User: The target is a resolvase/invertase-type recombinase catalytic domain-containing protein.

Target sequence: MTTRPTLLGYVRADALSCAEELAAATDSLVAFASAEGFTLGTVYTERDAAESAAFHALLDEVKRSDVRAVVVPTLQHLGAVGSRGAMQHLEFHQAQVWPAGAR

Starting nanobody: EVQLVESGGGLVQPGGSLTLSCAASGSTDSIYHMAWYRQAPGKKRELVAGISSVGAALYMDSVKGRFTISRDNAKNSVYLQMNSLRAEDTAVYYCAAYNVDPSYDVKRYWGQGTLVTVSS

The predicted pose of the binder on its target:
């Protein structure tokens, strides 16, 4: 039986205007996972990027698992999280970042 | 603005090996991810492997342990080493590049594809 690799999600809810935008962003991650052949796991929703609790929970799951892929609605969702090295932290732990909104 | 040209496809027996290459030209300074996809007849195009600008690799489970993606940033090229090939690997293989524009929007570019046939 062929298994699909797990994809984790990350969304900055505090960068979005309303619940409808958050739902649309989350739906874009679901669509990406289906289209690209992943099983979508936890979608970490950041509500306070200065505290970055959701990012650190994501990073902890990446560290304790063999997850190799993280999806975001756009790359800007990682641009201000905790430190400017958020994408570098994920890549250091062998997790590749994918934007769901690539045209 | 980015052009991708794949090469290296061909006919090979089960258990054999091939190396695919893809060269990027044009506006290559803004490429951050490159990837290989494949499309078998009657099926949807599917991701095979991806590689970041710093060499972090991702593999779909169907190819993990058999395929290796690598990248030469100086040559703007990506490679797919395919070992232990099986009939189900038969497909047109496409190179993809992900370009980030100054507005931080990402655009995906495709090559023309190269056919890999695994057959007795």
């Amino acid at each position: 039986m062929t298994t699909r690799p797990t994809l984790l999600g990350y969304v900055r809810a505090d960068a979005l205007s309303c619940a409808e935008e958050l739902a649309a962003a989350t739906d874009s991650l679901v669509a990406f996972a289906s289209a690209e052949g992943f099983t979508l796991g936890t979608v970490y929703t950041e509500r306070d990027a200065a505290e970055s609790a959701a990012f650190h929970a994501l990073l902890d799951e990446v560290k304790r698992s063999d997850v190799r892929a993280v999806v975001v609605p756009t790359l800007q969702h990682l641009g201000a999280v905790g430190s400017r090295g958020a994408m570098q932290h994920l890549e250091f732990h062998q997790a590749q970042v994918w934007p769901a909104g690539a045209r | 603005e980015v052009q991708l040209v794949e090469s290296g496809g061909g006919l090979v027996q089960p258990g054999g090996s091939l190396t695919l290459s893809c060269a990027a030209s044009g506006s290559t300074d803004s490429i951050y991810h490159m990837a290989w996809y494949r499309q078998a007849p009657g099926k949807k195009r599917e991701l095979v492997a991806g590689i970041s600008s710093v060499g972090a690799a991702l593999y779909m489970d169907s190819v993990k342990g058999r395929f290796t993606i690598s990248r030469d940033n100086a040559k703007n090229s990506v490679y797919l080493q395919m070992n232990s090939l099986r009939a189900e690997d038969t497909a047109v293989y496409y190179c993809a590049a992900y370009n980030v524009d100054p507005s931080y929007d990402v655009k995906r570019y495709w090559g023309q594809g190269t056919l890999v046939t695994v057959s007795s």

Expert: All structures and binding outcomes here are computed predictions, not experimental measurements.

User: Numbering each chain sequentially, how well does the nanobody bind after H33A in CDR1?

Expert: Far less well, the prediction says. H33 rests against target Q96 and W98 and hydrogen-bonds to the V97 backbone. Alanine's side chain cannot make that bond, a possible reason why this candidate has no reliable placement.

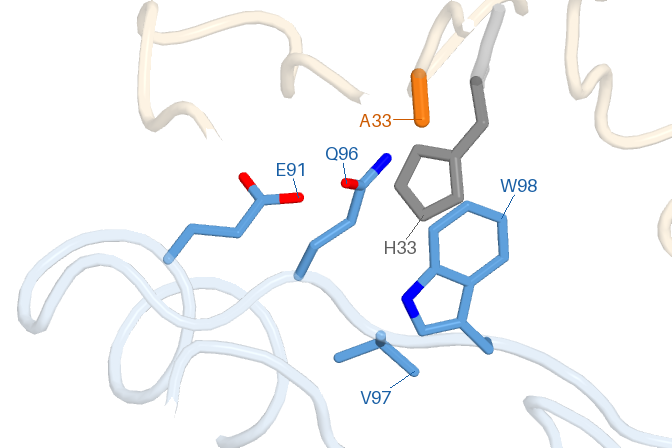
H33A near target Q96, V97 and W98, with the old side chain gray, the new orange and the target blue. Only one of the repeated predictions is pictured each time, with dashes for its possible hydrogen bonds; the text counts only contacts that most of the models share.

User: Do Y32I in CDR1 and S52K in CDR2 tighten or loosen binding?

Expert: They loosen predicted binding greatly. Y32 lies against target L75, M87 and P99, while S52 grazes target E91 and Q96. The new complex is too uncertain to show which swap is responsible.

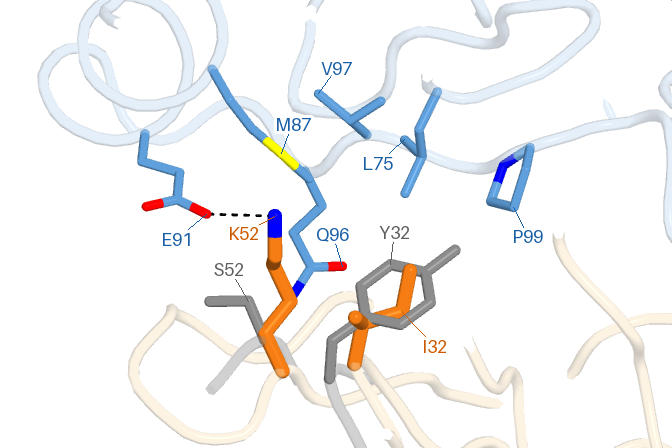
Y32I and S52K near target L75, M87, E91, Q96 and P99.

User: Is H33N with A56I affinity-enhancing, reducing or neutral?

Expert: Enhancing, as modelled, and this becomes the baseline. N33 keeps the hydrogen bond to target V97. In CDR2, I56 retains the backbone bond to target Q96 and adds packing against E91 and Q94. Either swap could supply the gain.

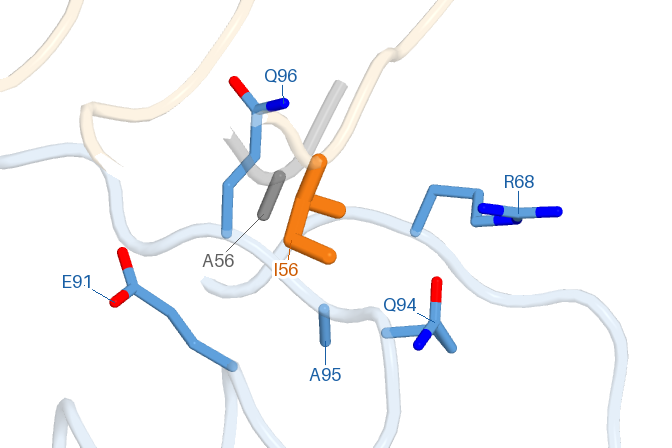
A56I near target E91, Q94 and Q96.

User: How do A57W and L58W in CDR2 compare with the baseline?

Expert: They are predicted to fall far short. W57 gains packing and a backbone bond with target R68, and W58 still meets target F38, Q96 and W98, though not A69. However, binder I56 loses its backbone bond, and V54 and M60 lose target E91 and P5, respectively. The bulky rings may unseat their neighbours.

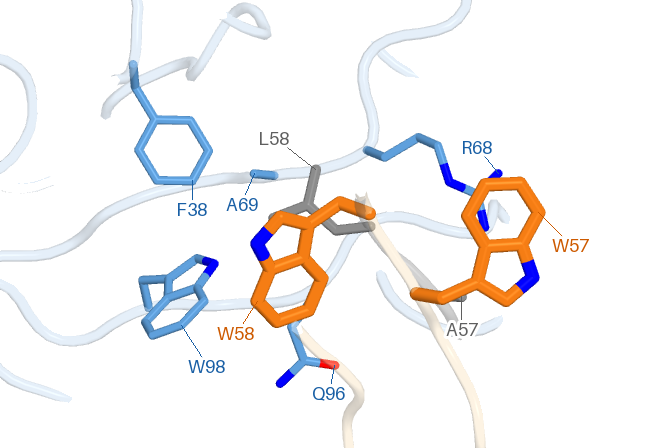
A57W and L58W near target F38, R68, Q96 and W98.

User: Is binding preserved, improved or reduced following Y32L?

Expert: Predicted binding improves, so L32 joins the baseline. Leucine keeps target L75 and M87 while giving up P99 here. Its shape may suit this nonpolar patch better than tyrosine's, though the contacts alone don't explain the gain.

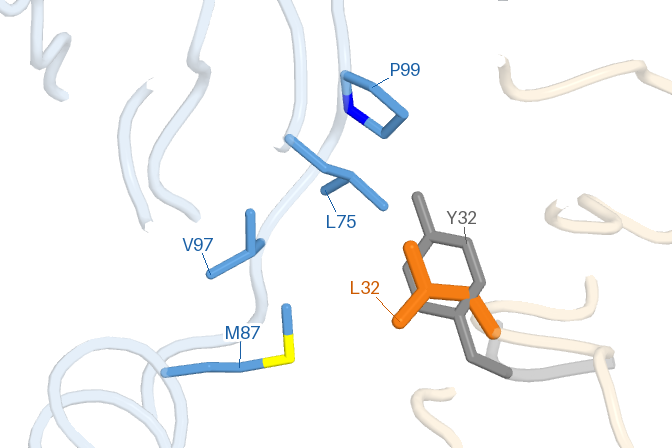
Y32L near target L75, M87 and P99.

User: How well does it bind after Y98W and Y104W in CDR3?

Expert: About as well as before, by prediction, and the baseline stays. Binder W98 keeps target W98 but loses A102, while binder W104 adds target L75 to its Q76 contact. A loss and a gain may cancel.

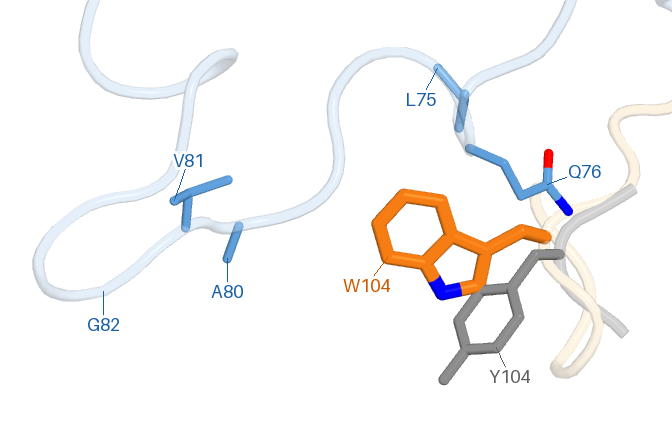
Y104W near target L75 and Q76.

User: Is binding tighter or looser with L58G and Y59M?

Expert: Much looser, as computed. L58 nestles against target F38, Q96 and W98, whereas glycine only brushes R68 and Q96. Binder position 59 loses just a faint contact with target P5, so stripping leucine from the aromatic patch seems the likelier cause.

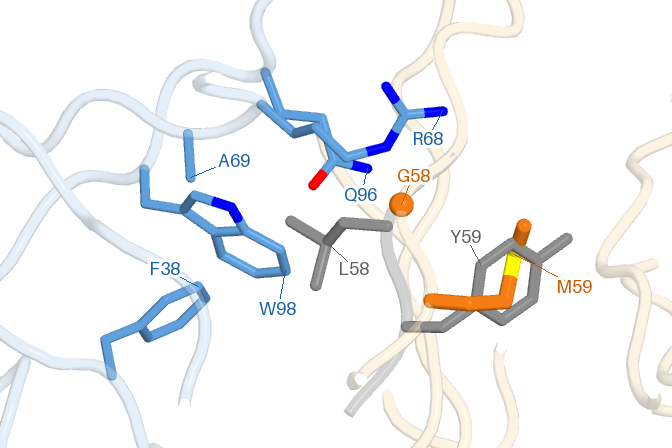
L58G and Y59M near target F38, Q96 and W98.

User: How would you categorise Y98W with K107V in CDR3?

Expert: As strongly affinity-reducing in the prediction. Binder Y98 contacts target W98 and A102, and K107 skims target R103. The candidate cannot be placed with confidence, leaving the drop unexplained.

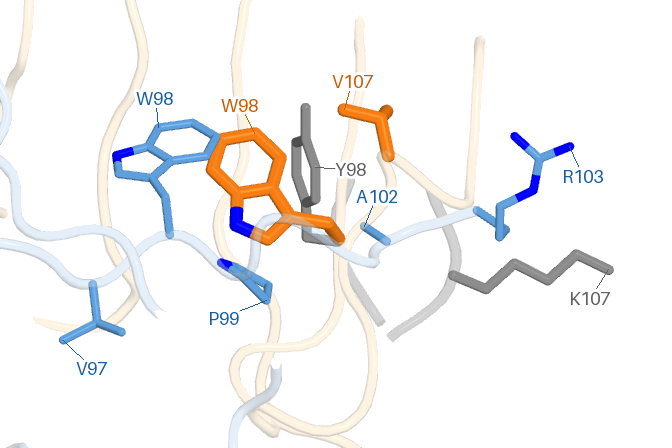
Y98W and K107V, laid onto the earlier pose, near target W98, A102 and R103.

User: How do A57Y and R108E fare against the baseline?

Expert: They are expected to underperform badly. R108, in CDR3, forms a salt bridge with target E36, which glutamate would plausibly repel. The binder shifts, E108 lands against target L75, and framework Y37 loses its hydrogen bond to target E36. Y57 also lacks the backbone bond that A57 makes to target R68.

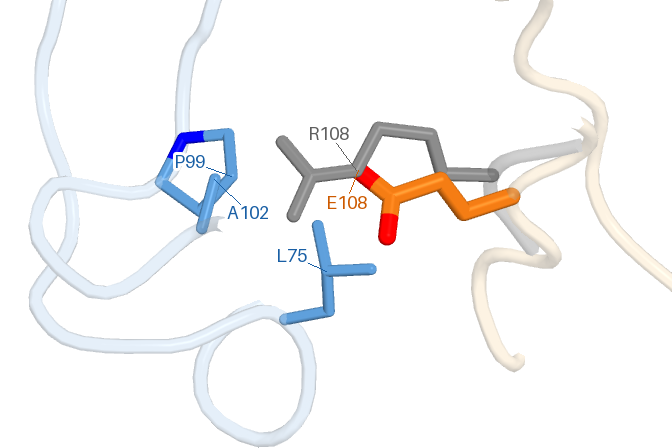
R108E near target L75, P99 and A102, with the old binder laid onto the new pose.

User: Do I51E and I56T in CDR2 preserve, improve or reduce binding?

Expert: They reduce predicted binding. E51, like isoleucine, hardly reaches target Q96. Binder T56 and S52 gain hydrogen bonds to target E91, while framework D61 loses one to target T3. The new polar groups may not repay the cost of shedding water.

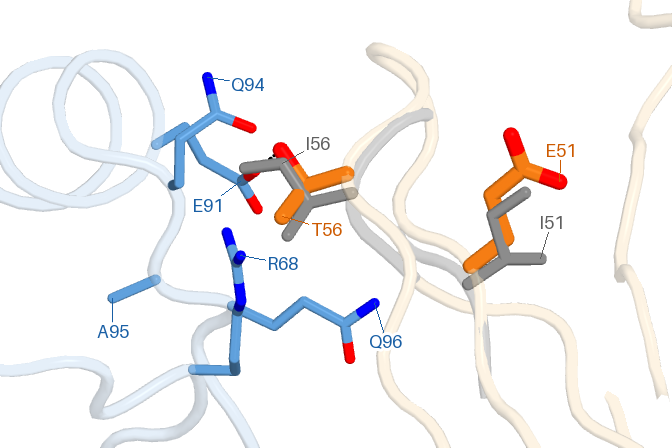
I51E and I56T near target E91, Q94 and Q96.

User: After I56N and R108Y, how well does it bind?

Expert: Less well, as modelled. N56 replaces packing against target E91 with hydrogen bonds. Y108 bonds to the target's P99 backbone and lies along G101 to R103, but gives up the E36 salt bridge. Binder Y98 and V106 also lose contacts, and the losses apparently outweigh the gains.

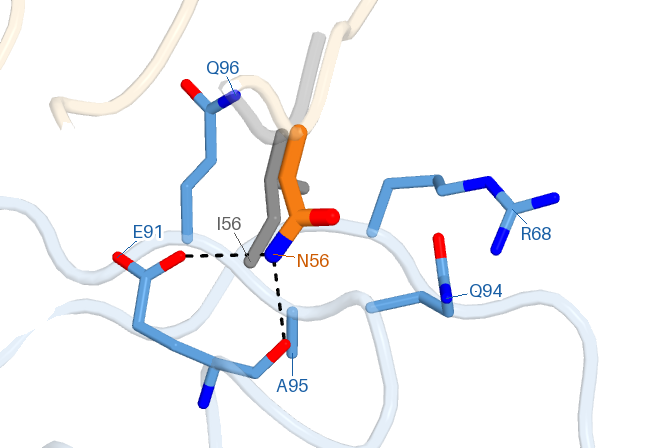
I56N near target E91, Q94 and Q96.

User: Do N33M and Y104P tighten or loosen binding?

Expert: They are predicted to loosen it. M33 still touches target W98 but lacks asparagine's hydrogen bond to the V97 backbone. P104 keeps contact with target Q76. The missing bond may matter, as may proline's constraint on CDR3.

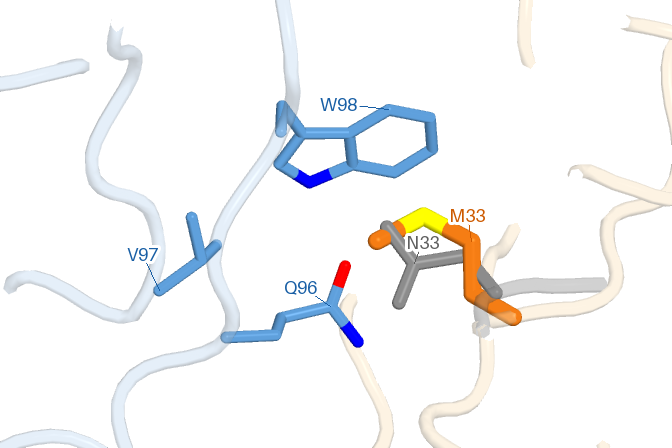
N33M near target Q96, V97 and W98.

User: Which affinity category fits A57F with Y98V?

Expert: Affinity-reducing, by prediction. F57 preserves the backbone bond to target R68, and V98 keeps target W98 while trading A102 for P99. Binder L58 loses target W98, and M60 loses target P5 and F38, suggesting a less snug hydrophobic patch.

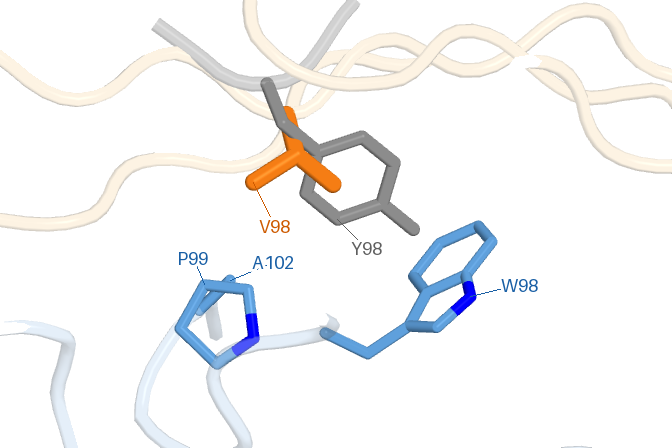
Y98V near target W98, P99 and A102.

User: How does S53L with V106P measure up to the baseline?

Expert: It is computed to be far worse. CDR2 position 53 makes no lasting contact either way. In CDR3, V106 touches target L75, P99 and A102 and pairs backbones with R103. Proline meets only target P99 and G101, and its lack of an amide hydrogen may explain the lost pairing.

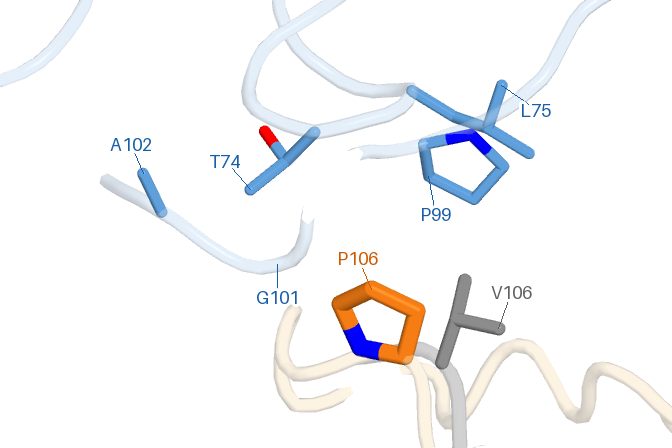
V106P near target L75, P99, G101 and A102.

User: Following N33T and G50N, is binding preserved, improved or reduced?

Expert: Sharply reduced in the prediction, with no dependable pose. N33 bonds to target V97, and G50 in CDR2 sits just beside target Q96 and W98. Threonine may miss that bond, or a side chain at 50 may crowd the strand.

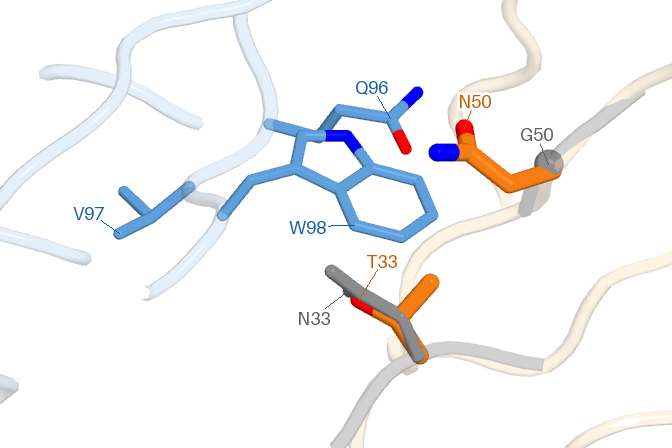
N33T and G50N, laid onto the earlier pose, near target Q96, V97 and W98.

User: How well does a candidate with Y104F and R108Y bind?

Expert: It is expected to bind far less well. Y104 leans on target Q76 and R108 pairs with target E36, but their replacements cannot be reliably located. Every candidate replacing R108 does worse, which points to the salt bridge, although none changes it alone.

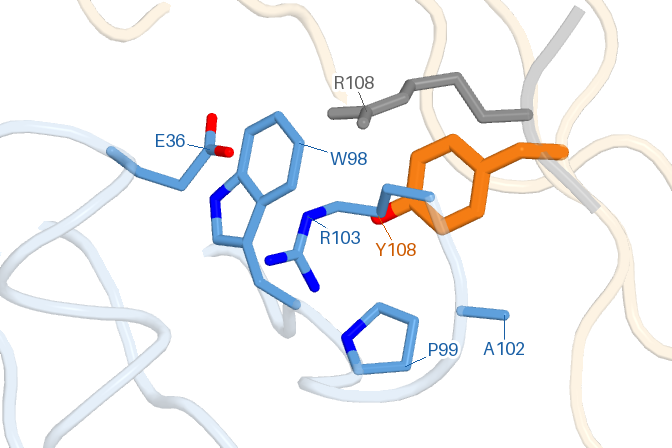
R108Y near target E36, P99 and R103.

User: With T28I in CDR1 and Y104W, is binding tightened or loosened?

Expert: Tightened, as predicted, and both enter the baseline. Position 28 has no stable contact before or after. W104 spreads across target L75, Q76 and G79, where tyrosine meets only Q76. The broader ring is the likelier contributor, but it is not isolated here, and it brings no net gain alongside Y98W.

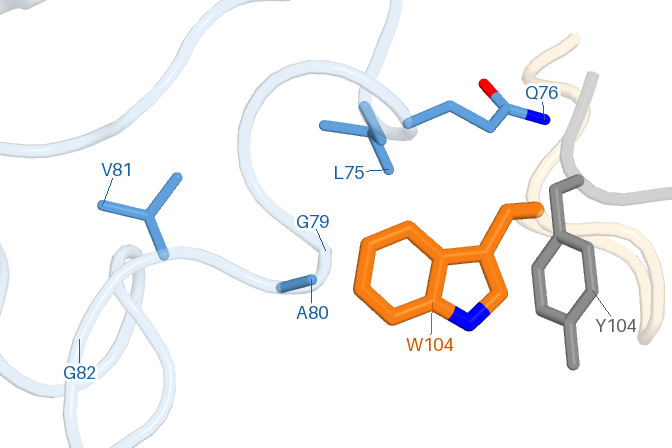
Y104W near target L75, Q76 and G79.

User: Are D29S in CDR1 and K107V enhancing, reducing or neutral?

Expert: Neutral for predicted affinity, and neither is kept. Position 29 stays off the interface and V107, like lysine, only grazes target R103, although binder A57 loses its bond to target R68. K107V thus seems tolerable here, despite the large drop when paired with Y98W.

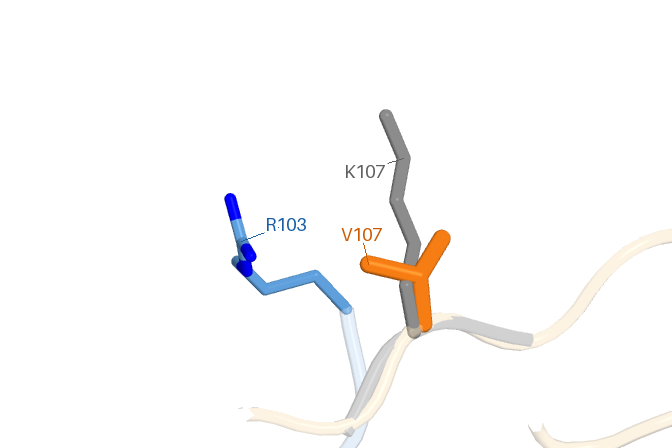
K107V near target R103.

User: Does L58E preserve, improve or reduce binding?

Expert: It greatly reduces modelled binding. Glutamate leaves leucine's partners, target F38, Q96 and W98, for R68. Binder M60 also loses target P5 and F38, and A57 its backbone bond. A charge appears ill suited to this aromatic surface.

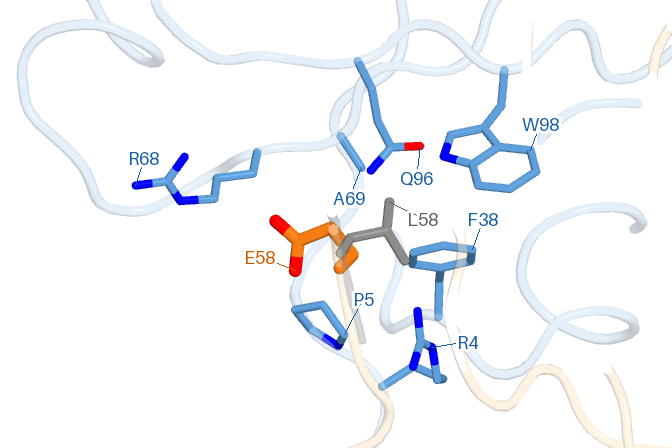
L58E near target F38, R68, Q96 and W98.

User: Which design is best overall?

Expert: The one carrying T28I, Y32L, H33N, A56I and Y104W. It is predicted to bind far better than the start, with moderate confidence in its interface.

Final sequence: EVQLVESGGGLVQPGGSLTLSCAASGSIDSILNMAWYRQAPGKKRELVAGISSVGIALYMDSVKGRFTISRDNAKNSVYLQMNSLRAEDTAVYYCAAYNVDPSWDVKRYWGQGTLVTVSS

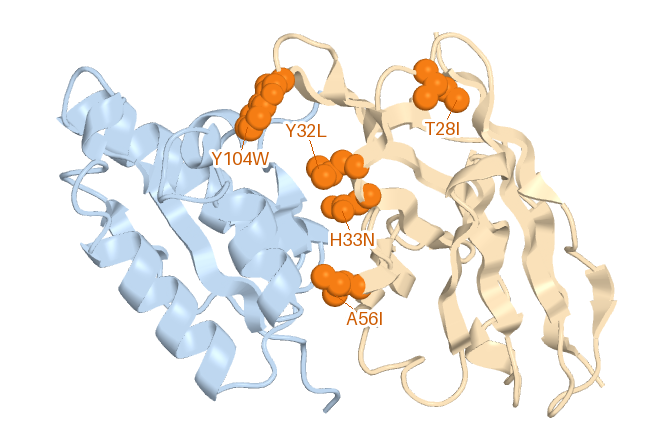
The final complex, with the target pale blue, the binder pale orange and the changed side chains as orange spheres.

User: What does this target want from a binder?

Expert: The predictions favor well-fitted hydrophobic side chains around a few polar anchors. Leucine suits binder position 32, against target L75 and M87, and position 58, against target F38 and W98. Single swaps support both choices. Paired swaps suggest isoleucine at 56 beside target E91 and Q94, tryptophan at 104 over target L75, Q76 and G79, and keeping binder Y98 and V106 along target W98 to R103.

The favored anchors are a hydrogen-bonding side chain at 33, such as asparagine, for the target's V97 backbone, and arginine at 108 for target E36. Framework Y37, L47, M60 and D61 also make contacts but are never varied.

The predictions disfavor alanine at 33 and glutamate at 58. With less certainty about the individual swaps, they also argue against glycine at 58, tryptophans at both 57 and 58, proline at 106, replacing R108, and trading the packing at 56 for extra hydrogen bonds.